Scientist: The target is a DUF4253 domain-containing protein from the Bacillus cereus group, with this sequence: MTQGNDQFDILTIQQTNGVNYEVSNIDVIFKLRKWNDRYPFIIIGADHDWVDAIFSALPTDEEMQSFAQEMYEFCPDIVEQGTESIEELVEEIKKTKKLFLWWD

The starting nanobody, numbered sequentially along its chain, is: QVKLQESGGGLVQPGGSLRLSCASSVPLSNLDNFGWYRQAPGKQRELVAGILSDGLTVYADSVKGRFTISRDDAKNTVFLQMNSLTTEDTAVYYCNADVVILGIYYEYWGQGTQVTVSS

Co-folded model of the target and the binder:
């Protein structure tokens, strides 16, 4: 998927979006490119309503709460229908080292 | 503290061009990423074009090849050049910028400028 080209190409191919939450495909691409500049990751999969990536460098403990808040605001379902709290999202990221977004 | 001011909107006929400007109250180098969004009445705000801190640009499919985002650090201004305008481009256009300071994300919006494409 990311081999030999831009790792973000899969997002265009799959038209990954959260349109029911006003998140378009280009919003996803722009946000993930910004996040990757701060906290490098490798996208390992995506479909029309989710993206899965592995962090190469996690946010520091001091940055983690704020970053999880950014994730929640961009993709409410990972908390509302997932971890149920920002604190649990932080713990999940630390445990799995993954960036996972999903819009139901 | 950071203030963004859009200008350059107006009434234009289909096929015409406009150049929007977004003046920043601080040097552009104090900020990370910039974007232009638009919102037509009764519709959701949508990202039109973005420019990342390394200069990479992204465009919505509906404007690709017609619109160009750019920045001029000497003028503290971000631009959106809009060519081959259609009635579908009628909207209020908003400038956006963000920055991370000590791990905290900050985002700023202008108040918008109206673009009306009408025959």
């Amino acid at each position: 998927m990311t081999q030999g080209n831009d790792q973000f190409d899969i997002l265009t191919i799959q038209q990954t979006n959260g349109v029911n939450y006003e998140v378009s495909n280009i919003d996803v691409i722009f946000k993930l490119r910004k996040w990757n500049d701060r906290y490098p990751f490798i996208i390992i999969g995506a479909d029309h309503d989710w993206v899965d990536a592995i962090f190469s460098a996690l946010p520091t403990d001091e940055e983690m709460q704020s970053f999880a808040q950014e994730m929640y605001e961009f993709c409410p379902d990972i908390v509302e229908q997932g971890t149920e709290s920002i604190e649990e999202l932080v713990e999940e990221i630390k445990k799995t080292k993954k960036l996972f977004l999903w819009w139901d | 503290q950071v203030k963004l001011q859009e200008s350059g909107g107006g009434l234009v006929q289909p096929g015409g061009s406009l150049r929007l400007s977004c003046a920043s109250s601080v040097p552009l180098s104090n900020l990370d990423n910039f974007g232009w969004y638009r919102q037509a009445p009764g519709k959701q705000r949508e990202l039109v074009a973005g420019i990342l801190s390394d200069g990479l640009t992204v465009y919505a499919d509906s404007v690709k090849g017609r619109f160009t985002i750019s920045r001029d650090d000497a003028k503290n201004t971000v631009f959106l050049q809009m060519n081959s305008l259609t009635t579908e481009d009628t909207a209020v256009y908003y400038c956006n910028a963000d920055v991370v300071i000590l791990g905290i994300y900050y985002e700023y919006w202008g108040q918008g400028t109206q673009v009306t494409v009408s025959s």

Colleague: All the structures here are computer models, and the effects on binding are predicted from them rather than measured.

Scientist: What does Leu102Asn do in the binder's CDR3 loop?

Colleague: The modelled interaction gets stronger, and this mutant becomes the template for further mutations. Neither leucine nor asparagine holds a steady contact with the target, so the contacts don't explain why the polar side chain does better.

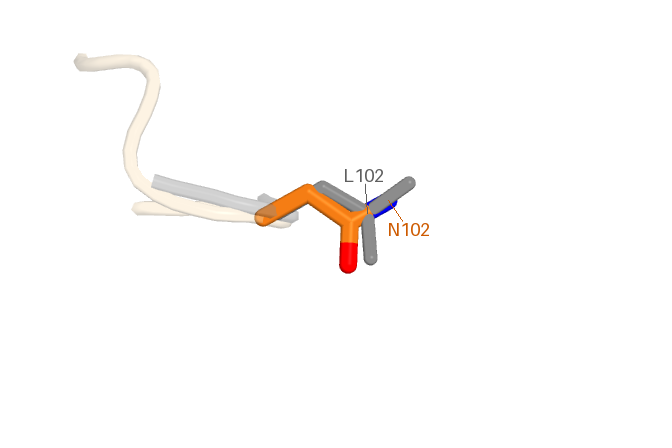
Leu102Asn is shown with the old side chain gray and the new one orange; target residues, blue in close-ups, are too distant to appear here. In every panel, a dashed line is a polar contact in that particular model; the text counts only contacts that most of the models share.

Scientist: What about adding Leu56Ile in CDR2 together with Tyr105Leu in CDR3?

Colleague: The pair strengthens the modelled interaction, so both join Asn102 in the template. Isoleucine rests against target Arg33 as leucine did, but branches closer to the backbone. Leu105 takes over the tyrosine's contact with target Glu70. Hydrocarbon side chains can lie along the carbon stems of charged residues, so a better fit is plausible, but this mutant alone can't tell us which mutation matters.

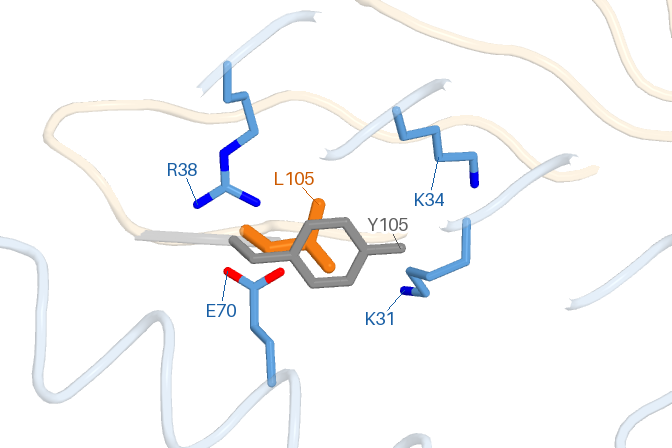
Tyr105Leu is shown with target Lys31, Lys34, Arg38 and Glu70.

Scientist: How does Gly103Tyr in CDR3 fare?

Colleague: Predicted binding is about the same, and the template keeps glycine. The backbone hydrogen bond to target Ser66 survives, and the tyrosine adds a contact with target Glu63. There seems to be room for a ring here, though filling it brings no clear benefit.

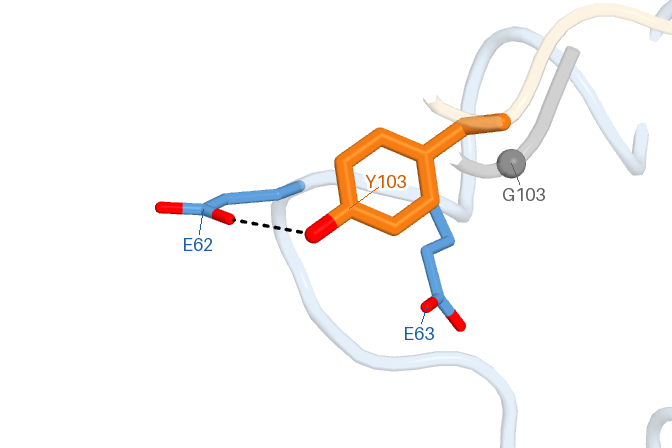
Gly103Tyr appears beside target Glu62 and Glu63.

Scientist: And Asp54Asn in CDR2?

Colleague: It leaves the modelled interaction essentially unchanged, so Asp54 stays. The aspartate lies near target Asp37, putting two negative charges close together. Asparagine is similar in shape but neutral, and only grazes that residue. Since removing the charge gains nothing evident, the repulsion probably costs little.

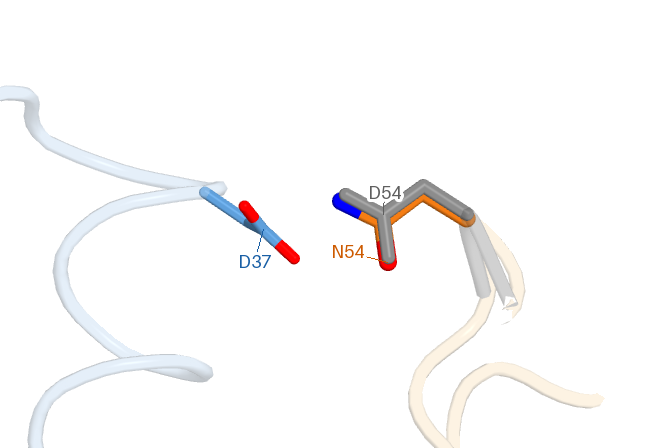
Asp54Asn is drawn with target Asp37.

Scientist: What happens with Ile51Leu and Leu52Asn, side by side in CDR2?

Colleague: The modelled interaction gets much weaker, and neither is kept. Binder position 51 only brushes target Phe30 with either side chain. Leu52, however, lies against target Phe30, Arg33 and Lys34, whereas Asn52 retains only Phe30, and the binder sits differently on the target. A polar amide is probably a poor substitute for leucine among an aromatic ring and two long carbon stems, though the two mutations aren't separated.

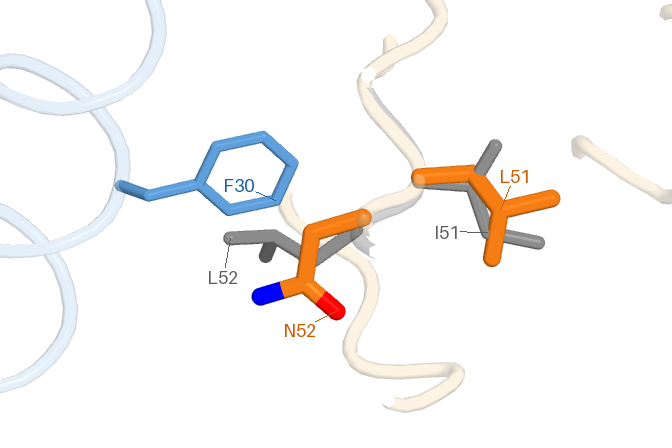
Leu52Asn and Ile51Leu are shown with target Phe30, with the template laid onto the mutant's pose.

Scientist: What about Asp98Ile in CDR3?

Colleague: Predicted binding weakens sharply, so the template keeps aspartate. Asp98 forms a salt bridge with target Lys34, which an uncharged isoleucine cannot make. The mutant has no reliable placement on the target, so its contacts are unknown, but losing that charge pair is the likely cause.

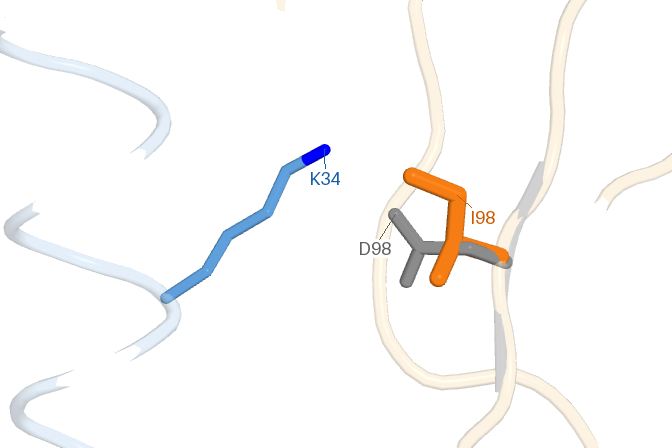
Asp98Ile is shown near target Lys34, with the mutant laid onto the template's pose.

Scientist: Suppose Asn33Trp in CDR1 is combined with Gly103Met in CDR3?

Colleague: That gives a far weaker modelled interaction, and both are dropped. In the template, binder Asn33 sits against target Lys34, and the Gly103 backbone bonds to target Ser66. The mutant can't be positioned with confidence. Because position 103 tolerates tyrosine, I suspect the bulky tryptophan crowds the area around Lys34, but the methionine could contribute.

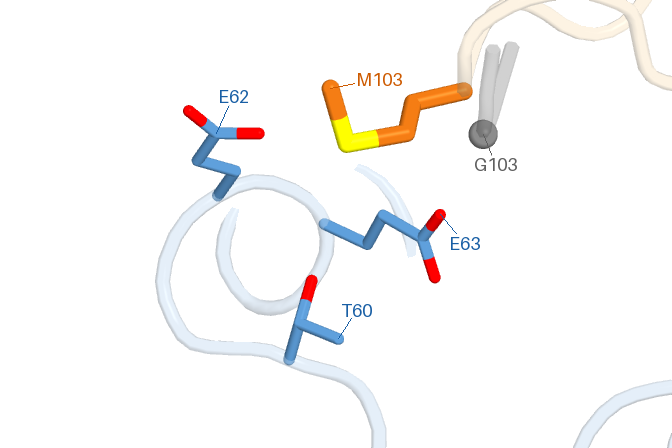
Gly103Met is overlaid on the template's pose, with target Thr60, Glu62 and Glu63.

Scientist: What does Phe34His do in the binder's CDR1?

Colleague: The modelled interaction holds steady, and the template stays as it is. Both rings only skim target Phe30, which may be why a smaller, more polar one makes so little difference.

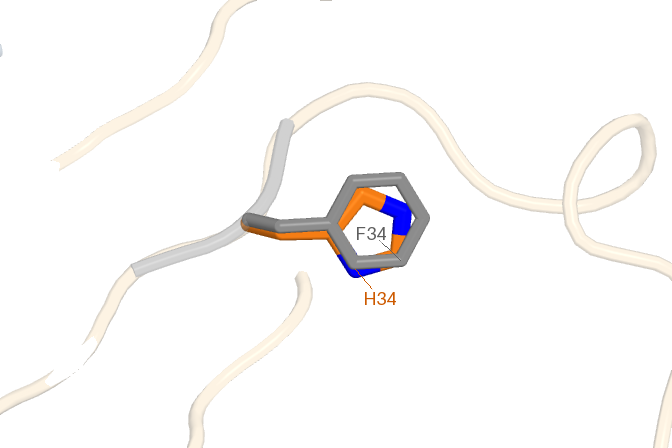
Phe34His is shown with no target residue near enough to draw.

Scientist: And Leu52Phe with Tyr59Phe, both in CDR2?

Colleague: Together they make the modelled interaction much weaker, so neither carries forward. No dependable binding arrangement emerges for this mutant. In the template, Tyr59 has only a glancing contact with target Ile26, while Leu52 nestles among target Phe30, Arg33 and Lys34. A rigid phenyl ring may be too large for that space, which seems a likelier cause than losing the tyrosine's hydroxyl.

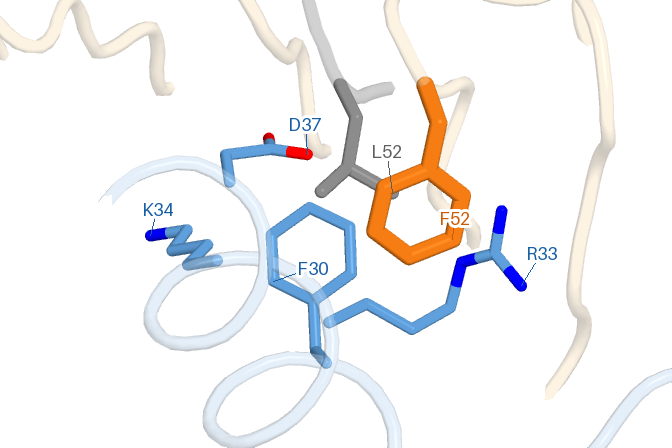
Leu52Phe appears with target Phe30, Arg33, Lys34 and Asp37.

Scientist: How about Asn102His in CDR3?

Colleague: There is no real change in predicted binding, and Asn102 remains. Asparagine at most brushes target Glu63, and histidine does the same. Both are polar, and either seems acceptable at this edge of the interface.

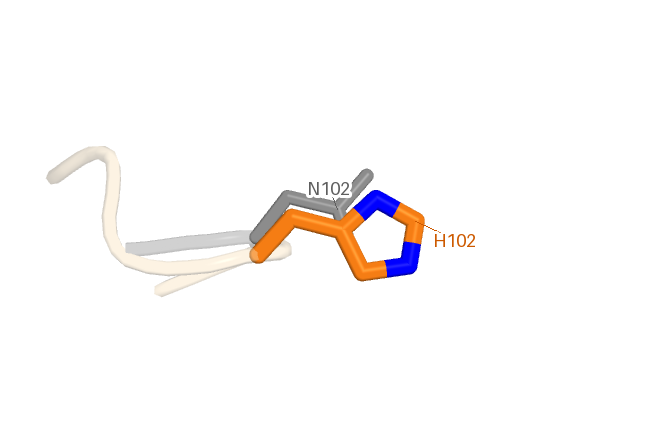
Asn102His is shown without target residues, as none lies close enough.

Scientist: What comes of Leu105Pro in the same loop?

Colleague: The modelled interaction is about as strong as before, so leucine stays. Proline keeps the contact with target Glu70. Its ring restricts the backbone and removes a hydrogen bond donor, but this part of the loop apparently accommodates that.

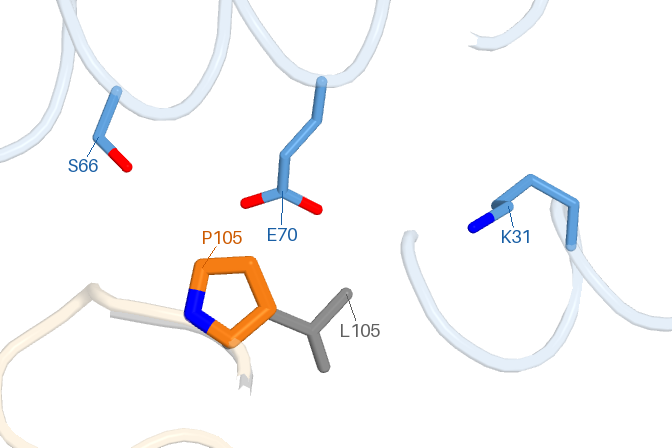
Leu105Pro is drawn with target Lys31, Ser66 and Glu70.

Scientist: And Tyr59Ala in CDR2?

Colleague: Predicted strength hardly moves, and the template keeps tyrosine. Either residue makes only marginal contact with target Ile26. Since the whole ring appears dispensable, the loss with Leu52Phe and Tyr59Phe more probably comes from position 52.

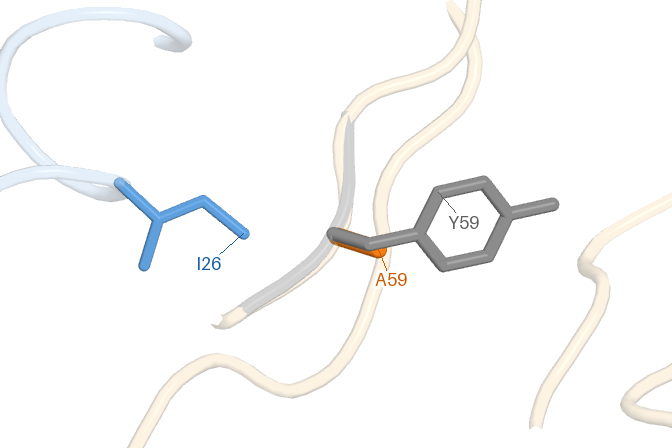
Tyr59Ala is shown beside target Ile26.

Scientist: What if Leu52Pro in CDR2 comes with Asp98Glu in CDR3?

Colleague: The modelled interaction gets weaker, and the pair is set aside. Glutamate, one carbon longer than aspartate, preserves the salt bridge to target Lys34. Proline still meets target Phe30 and Arg33 but loses leucine's contact with Lys34. Nearby, binder Ser53 now touches target Asp37, and binder Asp54 trades its closeness to Asp37 for a salt bridge with target Arg33. Those changes look favorable, so they are presumably outweighed by poorer packing at 52, altered geometry at 98, or both.

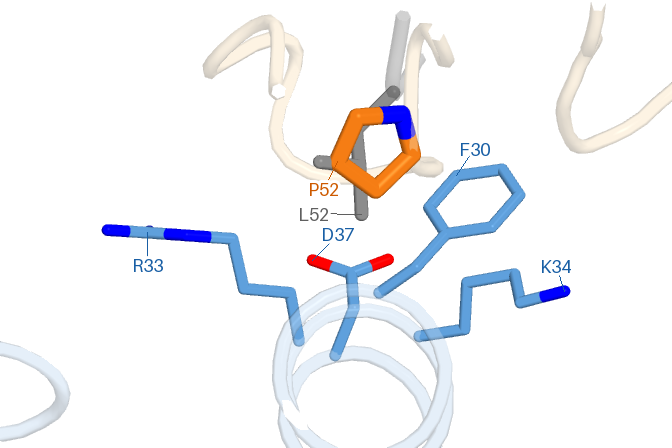
Leu52Pro is shown among target Phe30, Arg33, Lys34 and Asp37.

Scientist: What does Leu105Tyr, a return to the starting residue in CDR3, do?

Colleague: It makes little difference to the modelled interaction, and Leu105 stays. Tyrosine lies against target Glu70 just as leucine does, and binder Asp98 gains some packing against target Lys34. This suggests that the earlier gain from Leu56Ile with Tyr105Leu owes more to the isoleucine.

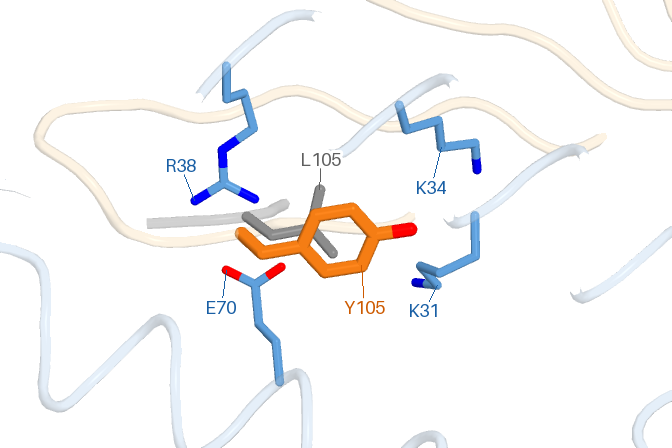
Leu105Tyr appears with target Lys31, Lys34, Arg38 and Glu70.

Scientist: How do Gly50Ile in CDR2 and Gly103Asn in CDR3 fare together?

Colleague: Predicted binding is far weaker, and the template keeps both glycines. Gly50 lightly touches target Phe30, and Gly103 makes its backbone bond to target Ser66, but the mutant's placement is too uncertain to compare contacts. A branched side chain at 50 might crowd Phe30 or distort the binder's own loop. The tolerance for tyrosine at 103 points toward position 50, without clearing the asparagine.

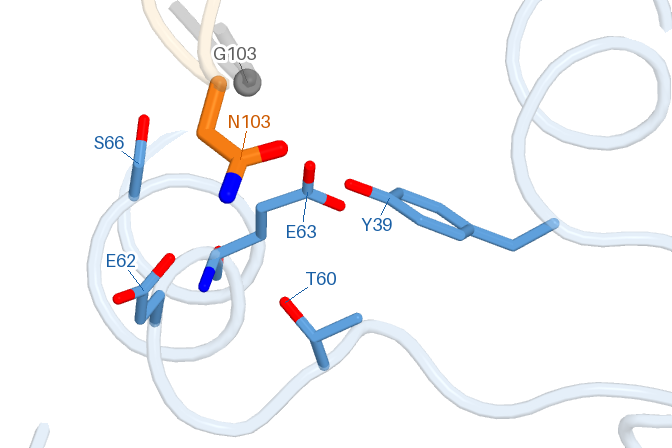
Gly103Asn is overlaid on the template's pose, with target Tyr39, Thr60, Glu62, Glu63 and Ser66.

Scientist: What about Ile104His in CDR3?

Colleague: The modelled interaction stays level, so isoleucine is retained. Both residues just graze target Ser66, and the target seems to make little use of either side chain.

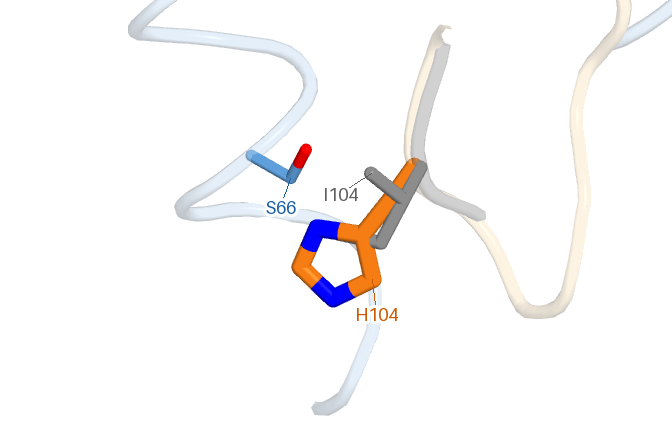
Ile104His is drawn next to target Ser66.

Scientist: And Leu52Val with Ile56Glu in CDR2?

Colleague: Predicted binding comes out about even, and the template is unchanged. Valine is smaller than leucine but still branched and hydrophobic, and it keeps the contacts with target Phe30, Arg33 and Lys34. Glu56 replaces isoleucine's packing against Arg33 with a salt bridge, but also comes near the negative charge of target Asp6. Binder Ser53 gains a hydrogen bond to target Asp37. Gains and costs may cancel, or each mutation may simply be neutral.

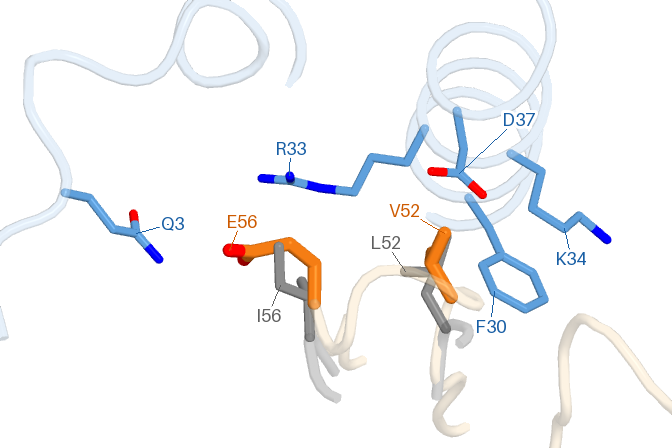
Leu52Val and Ile56Glu are shown with target Gln3, Phe30, Arg33, Lys34 and Asp37.

Scientist: Which design is best overall?

Colleague: It is the template carrying Leu56Ile, Leu102Asn and Tyr105Leu. Its modelled interaction is much stronger than the starting design's, and its interface is predicted with confidence. Its sequence is: QVKLQESGGGLVQPGGSLRLSCASSVPLSNLDNFGWYRQAPGKQRELVAGILSDGITVYADSVKGRFTISRDDAKNTVFLQMNSLTTEDTAVYYCNADVVINGILYEYWGQGTQVTVSS

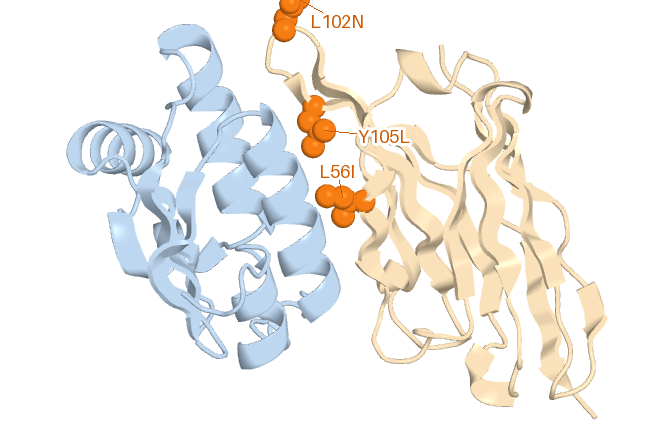
The whole final complex shows the target in pale blue and the binder in pale orange, with Ile56, Asn102 and Leu105 as orange spheres.

Scientist: So what does this target want from a binder?

Colleague: The predictions favor moderately sized hydrophobic side chains along the helical surface from target Ile26 to Arg38. Binder Leu47, Val58 and Ala60 cover the patch around target Ile26 and Phe30, Ile56 lies against Arg33, and Val100 meets Arg38. Binder position 52 seems best served by leucine or valine, which reach Phe30, Arg33 and Lys34 together. An acid at binder position 98 is favored for pairing with target Lys34, with aspartate the best supported.

Around that core, binder Gln44 hydrogen bonds to target Glu22, the Gly103 backbone bonds to Ser66, and Leu105 rests on Glu70. The roles of binder positions 44, 47, 58, 60 and 100 come from the modelled structure alone, since no mutant tests them. Position 102 does better with a polar residue than with leucine, while 34, 54, 59, 103, 104 and 105 accept the single mutations tried.

The clearest thing to avoid is replacing Asp98 with a hydrophobic residue such as isoleucine. The predictions also argue against asparagine, phenylalanine or proline at binder position 52, and against bulk at binder positions 33 and 50, though those warnings rest on paired mutations. An extra contact or salt bridge does not by itself guarantee stronger predicted binding.